Student: The target is a bacterial nucleotidyltransferase domain-containing protein: MSAVSTTQLASRPAEVVREVARLAKEIFGQDVEVLWFGSWPRERARPHSDLDVAISAGRPIPPDKMGLLRDAVGEVPTLYEVDLVDLHAVGDRLKTEILRHGVRL

The starting nanobody, numbered sequentially along its chain, is: DVQLVESGGGLVQPGGSLRLSCAASESISSFRLLAWYRQGPGEQRELVAVILRRGATHYADSVKGRFTISRDNAKNMVYLLMSNLRPEDTAVYYCNRLNAGPWGQGTQVTVSS

Predicted starting complex, target first:
């Protein structure tokens, strides 16, 4: 995936997903990869489209740790819905799509 | 930068209780993820409990229902209330921000008859 535009990086959705990435790295370690995917990075988003964020920890994330991240993300002050995905627990088609089009955070 | 100092450990009989304390050198109100870990003899350090800024908690399966993590932001304190202690809870207990270093000296908890 190519770099995200400067305008998109300065937007409110971008601020939210960067905070989500910071939390993910705090919970799973600084080596974890976090990818912003879905309509926003592809410039297809409606104003209230969900924010789709994938976490790549190299292996499937235990449900209790994923629950911890979901709780932490719930404390981020935002009106956007944030959909969290474990890159290593999704089907191959979605995984390929995220890797092809996702923006690394 | 932030110093976290553990205390409150000791020798206790099986079934007993202890409350561990963790004093921070500066305000903890902004810290989203505070945790207790433990390391038993010859074992790897393991996560025991996590508390989020708004009070949500998560526990290792081995301590669920017996341990309670809490935080007092006004006093810059994190606590671990341990109940119904078992010999396998014997360990040095550490407090820290989740996945942060460096580690303090910890506080020893020994559960034996």
């Amino acid at each position: 995936m190519s770099a995200v535009s400067t305008t998109q990086l300065a937007s409110r959705p971008a601020e939210v997903v960067r905070e989500v990435a910071r939390l993910a790295k705090e919970i799973f370690g600084q080596d974890v990869e976090v990818l912003w995917f879905g309509s926003w990075p592809r410039e297809r988003a409606r104003p209230h489209s969900d924010l789709d964020v994938a976490i790549s920890a190299g292996r499937p994330i235990p449900p209790d740790k994923m629950g911890l991240l979901r709780d932490a993300v719930g404390e981020v002050p935002t009106l956007y819905e944030v959909d969290l995905v474990d890159l290593h627990a999704v089907g191959d088609r979605l995984k390929t799509e995220i890797l092809r089009h996702g923006v690394r955070l | 930068d932030v110093q976290l100092v553990e205390s409150g450990g000791g020798l206790v009989q099986p079934g007993g209780s202890l409350r561990l304390s963790c004093a921070a050198s500066e305000s903890i109100s902004s810290f989203r993820l505070l945790a207790w870990y433990r390391q038993g003899p010859g074992e790897q350090r393991e996560l025991v409990a996590v508390i989020l800024r708004r009070g949500a908690t998560h526990y290792a399966d081995s301590v669920k229902g017996r341990f309670t993590i809490s935080r007092d932001n006004a006093k810059n304190m994190v606590y671990l209330l341990m109940s119904n202690l078992r010999p396998e809870d014997t360990a040095v207990y550490y407090c820290n921000r989740l996945n942060a270093g460096p580690w303090g000296q910890g506080t020893q908890v020994t559960v034996s008859s």

Tutor: All structures and binding effects here are computed predictions, not experimental measurements.

Student: What does R54→W/N99→W do in the binder?

Tutor: The predicted effect is strongly negative. In the starting design, R54 in CDR2 rests against target E75 and hydrogen-bonds to it through its own backbone, while N99 in CDR3 bonds to the backbone of target E26 and I27. With two bulky tryptophans, no reliable binding arrangement emerges, and the blame cannot be divided between them.

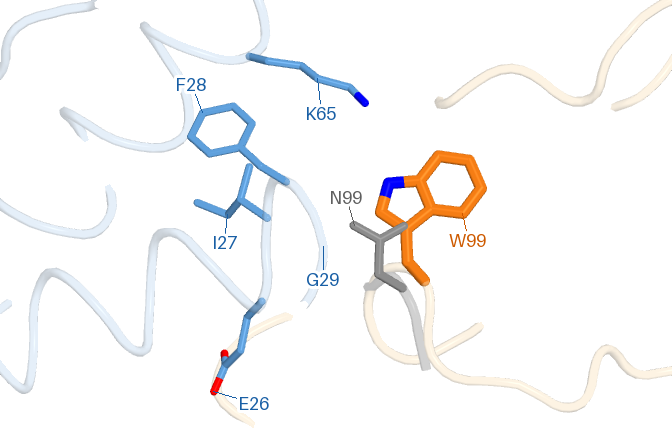
N99→W near target E26 and I27, with the old side chain gray, the new one orange and target residues blue. Each close-up shows one of several predicted models, with close polar atoms joined by dashes; the description keeps to bonds found in a majority of the models.

Student: What about smaller side chains, with R32→V/R54→T?

Tutor: That is predicted to be very harmful. R32 in CDR1 forms a salt bridge with target E19 and lies against target L23. Valine cannot supply that charge, which may be part of why this candidate has no dependable placement.

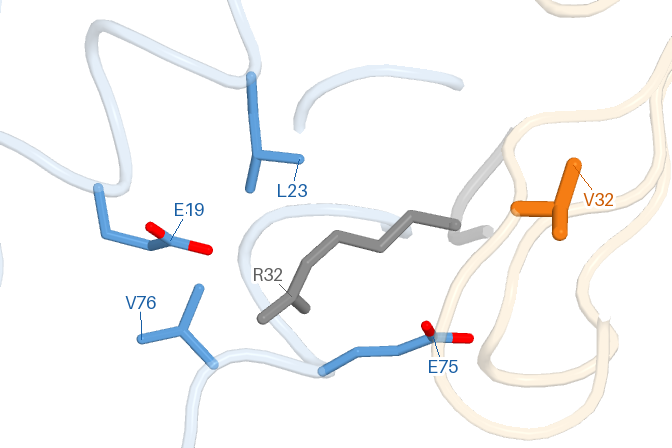
R32→V overlaid on the earlier pose, near target E19 and L23.

Student: And A56→Y/L98→Q?

Tutor: Its predicted effect is also strongly negative. A56 in CDR2 touches target D71, and L98 in CDR3 meets target I27. Polar glutamine may suit that hydrophobic neighbor poorly, but the new complex is too uncertain to tell.

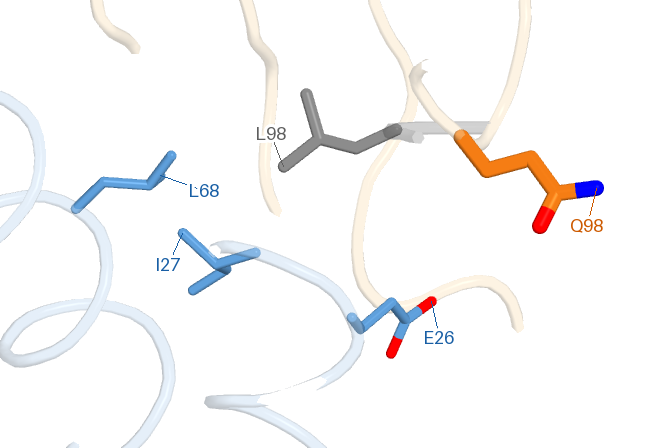
L98→Q overlaid on the earlier pose, near target E26, I27 and L68.

Student: How does L52→R/H58→R fare in CDR2?

Tutor: It is predicted to be very harmful. Binder L52 lies against target D71, A72 and E75, while binder H58 touches target G67 and L68 and hydrogen-bonds to D71. Despite the acids on this helical surface, the two arginines yield no credible pose.

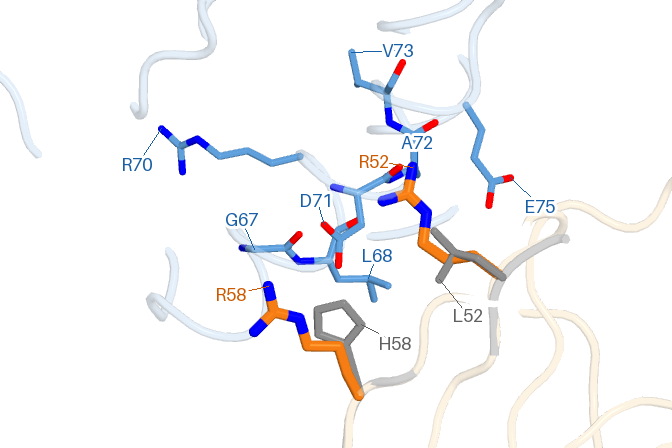
L52→R/H58→R overlaid on the earlier pose, near target L68, D71 and E75.

Student: What happens with R32→Y/L98→I?

Tutor: The predicted effect is strongly negative, so the start remains the best design so far. Tyrosine removes the charge paired with target E19, and isoleucine reshapes the side chain facing target I27. The candidate's own contacts cannot be trusted.

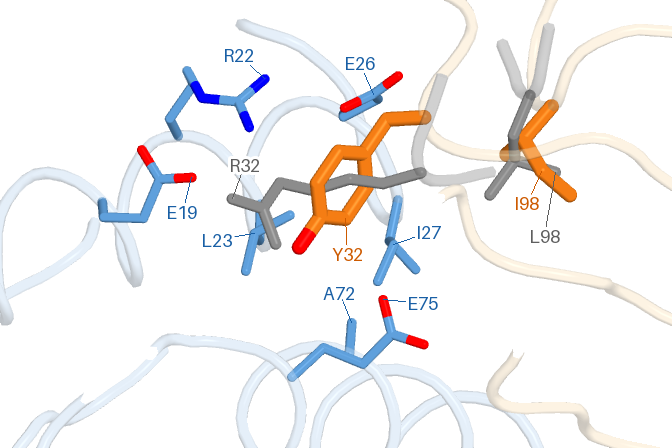
R32→Y/L98→I with target E19, L23 and I27.

Student: And A56→K/L98→M?

Tutor: This pair is predicted to be helpful and is carried forward. Binder K56 keeps the contact with target D71 and adds a salt bridge to it. Flexible M98 in the binder still meets target I27 and now reaches target L68. Either gain could account for the improvement.

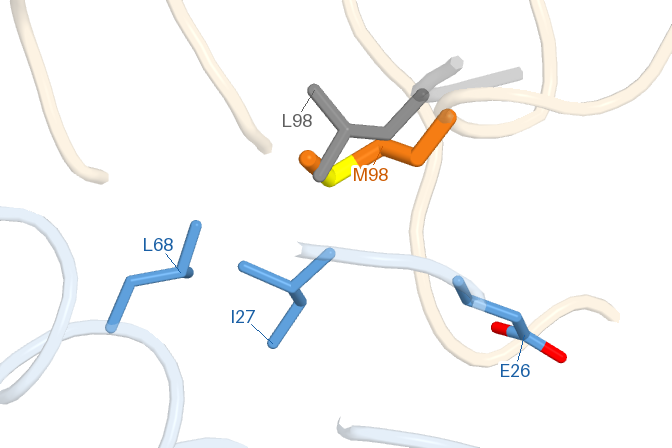
L98→M with target E26, I27 and L68.

Student: From there, what does K56→N/N99→Y do?

Tutor: It has a large negative predicted effect. Binder N56 loses the salt bridge to target D71 and finds no lasting contact. Binder Y99 gives up the backbone bonds to target E26 and I27 and only grazes target L23. Two polar anchors appear to go with little in return.

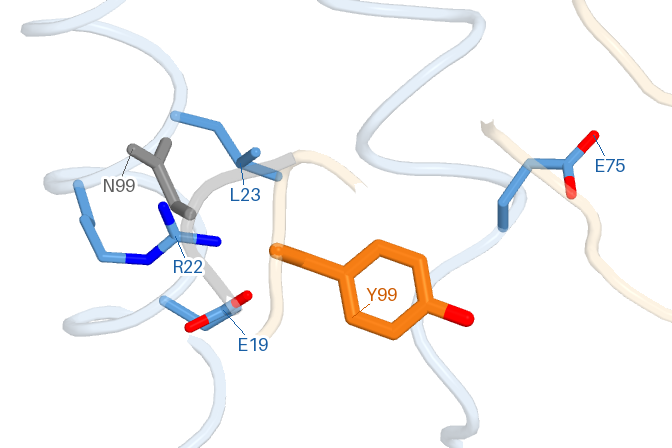
N99→Y, with the old binder overlaid on the new pose, near target E19, R22 and L23.

Student: What about R53→L/R54→K in CDR2?

Tutor: The predicted effect is positive, making this the best design so far. Binder R53 only brushed target E75, whereas L53 hydrogen-bonds to it through its own backbone. K54 preserves the old arginine's contacts, and binder R32 gains a bond to the backbone of E75. The loop may simply sit better, though neither substitution is tested alone.

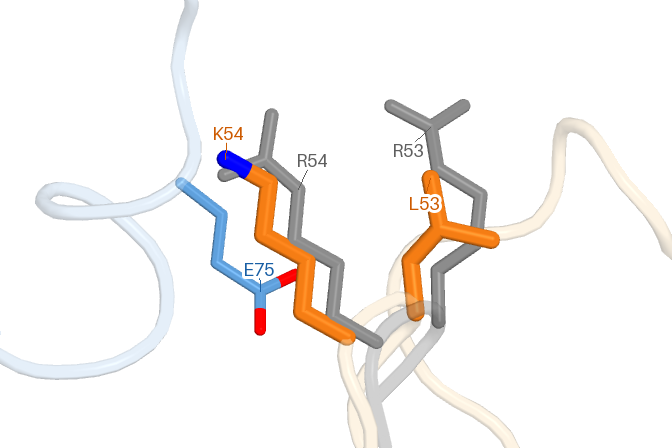
R53→L/R54→K beside target E75.

Student: How does R32→K/L52→M compare?

Tutor: It is predicted to be very harmful. Binder K32 keeps the salt bridge to target E19 but loses the bond to the backbone of target E75, and binder M52 no longer touches E75. Binder M98 also loses target L68, although binder K54 gains a bond to the E75 backbone. Preserving charge and hydrophobicity seems insufficient here.

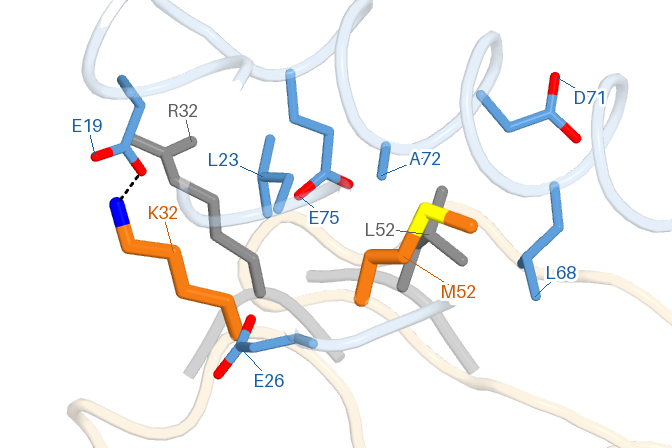
R32→K/L52→M with target E19, L23, D71, A72 and E75.

Student: And H58→F/N99→R?

Tutor: The predicted effect is negative. Binder F58 touches target D64, K65 and L68, but cannot make histidine's hydrogen bond to target D71. Binder R99 bonds to the backbone of target I27 but no longer E26, and binder M98 trades target L68 for E26. The added packing apparently does not repay the lost bonds.

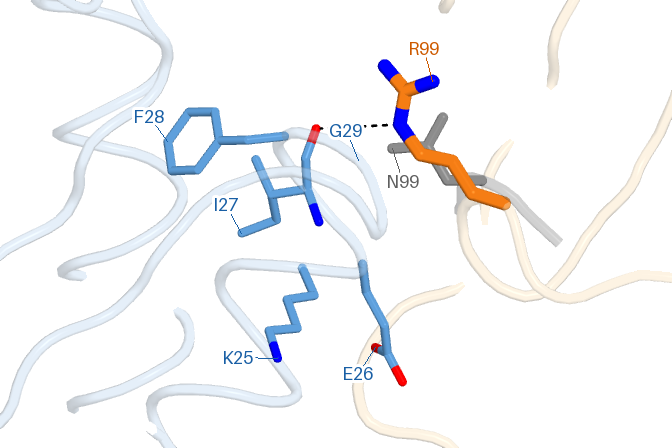
N99→R beside target residues K25 through G29.

Student: What does L52→T/T57→A do?

Tutor: It is predicted to be helpful, and both substitutions stay. Binder T52 replaces leucine's packing with a hydrogen bond to target E75, plausibly a better match for a carboxylate. Binder position 57 has no stable target contact before or after. In CDR1, R32 gains packing against target E19 but loses its bond to E75, while L33 trades target E26 for L23. T52 is the tempting explanation, but an indirect effect of A57 remains possible.

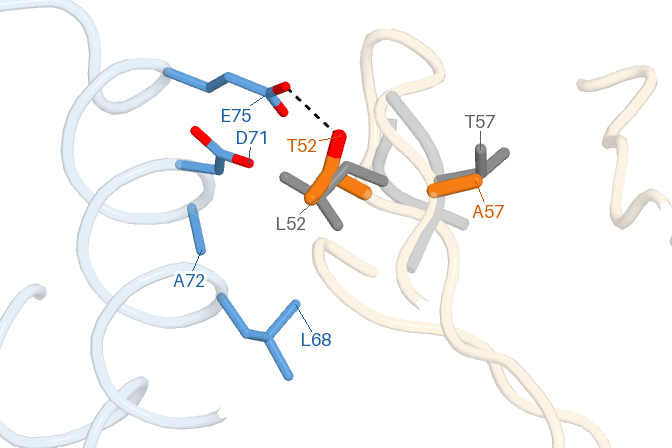
L52→T/T57→A with target D71, A72 and E75.

Student: And L53→I/G55→F on that design?

Tutor: The predicted effect is negative. Binder I53 keeps its backbone bond to target E75 and adds packing, while binder F55 loses only glycine's faint touch on E75. The contacts do not explain the decline; perhaps CDR2 benefits from glycine's backbone freedom.

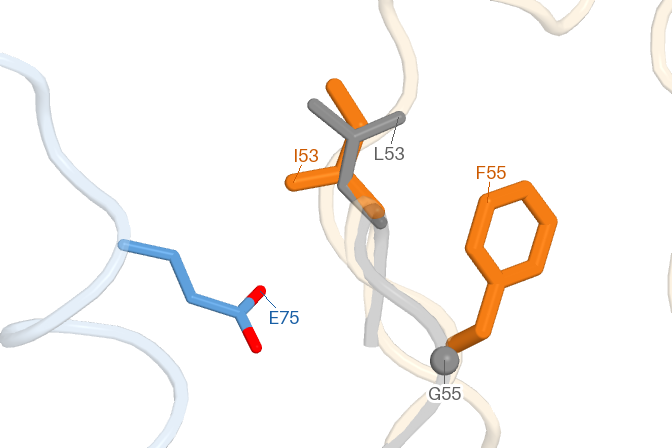
L53→I/G55→F with target E75.

Student: What about K54→R/H58→P?

Tutor: This candidate is predicted to be very harmful. Binder R54 makes the same contacts as lysine, but binder P58 retains only target L68, losing G67 and the hydrogen bond to D71. Proline, which also constrains the backbone, is the likelier cause.

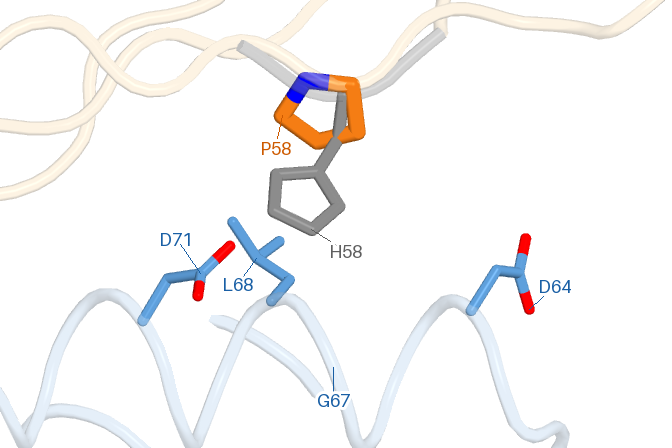
H58→P with target G67, L68 and D71.

Student: How does G55→S/M98→I fare?

Tutor: It is predicted to be harmful. Binder S55, like glycine, hardly reaches target E75. Binder I98 meets target E26 instead of I27 and L68, and binder K56 loses its salt bridge to target D71. A shorter, branched side chain may be unable to span the two hydrophobic residues.

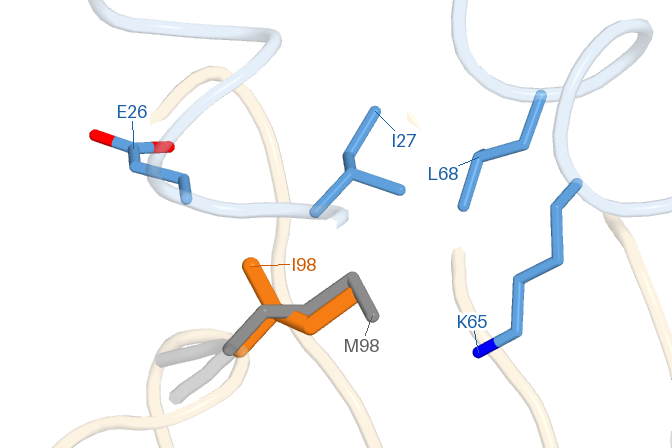
M98→I with target E26, I27 and L68.

Student: And L33→Q/T52→S?

Tutor: The predicted effect is strongly negative. Binder S52 keeps the hydrogen bond to target E75, but binder Q33 leaves target L23 and I27 to touch A72 and bond to E75. The whole binder shifts, and its R32 loses packing on target E19 and L23 and approaches the like charge of target R22. A new bond from binder Y37 to target E26 seems poor compensation for the lost hydrophobic contact.

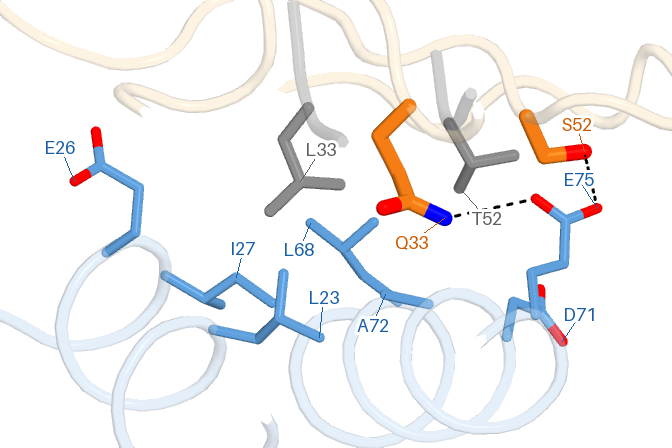
L33→Q/T52→S with target L23, I27, A72 and E75.

Student: What does R32→H/L33→E do?

Tutor: It is predicted to be very harmful. Histidine is shorter than arginine and mostly neutral, so probably a poorer partner for target E19, and glutamate puts a charge where leucine met target L23 and I27. No convincing complex emerges to check either idea.

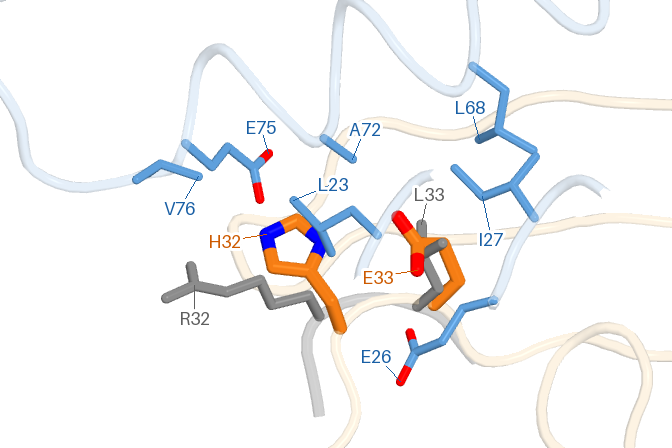
R32→H/L33→E with target L23, I27 and V76.

Student: Which design is best overall?

Tutor: The one carrying L52→T/R53→L/R54→K/A56→K/T57→A/L98→M. Their combined predicted effect is strongly positive relative to the start, and the interface is modelled with confidence. Its sequence is: DVQLVESGGGLVQPGGSLRLSCAASESISSFRLLAWYRQGPGEQRELVAVITLKGKAHYADSVKGRFTISRDNAKNMVYLLMSNLRPEDTAVYYCNRMNAGPWGQGTQVTVSS

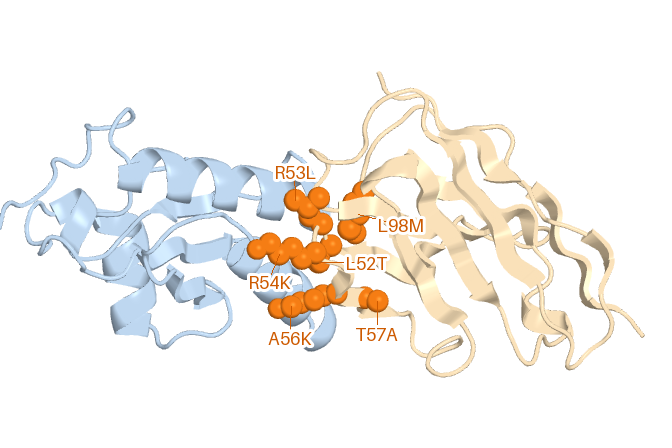
The final complex, with the target pale blue, the binder pale orange and side chains that differ from the start as orange spheres.

Student: So what does this target want from a binder?

Tutor: The predictions favor polar partners for its helical acids and nonpolar side chains for the hydrophobic residues beside them. Binder R32 and K56 supply long, positive side chains for target E19 and D71, respectively, and binder H58 adds a hydrogen bond to D71. Target E75 takes bonds from the binder's small T52 side chain and the backbone of its L53 and K54. Binder L33 covers target L23 and I27, binder V50 meets target L68, and the binder's flexible M98 spans I27 and L68. The compact amide of binder N99 suits the backbone of target E26 and I27.

They disfavor replacing the binder's R32 or H58, making position 33 polar, putting glutamine or isoleucine at 98, and enlarging G55 or N99. Because the substitutions come in pairs, each of these single-position preferences remains an inference.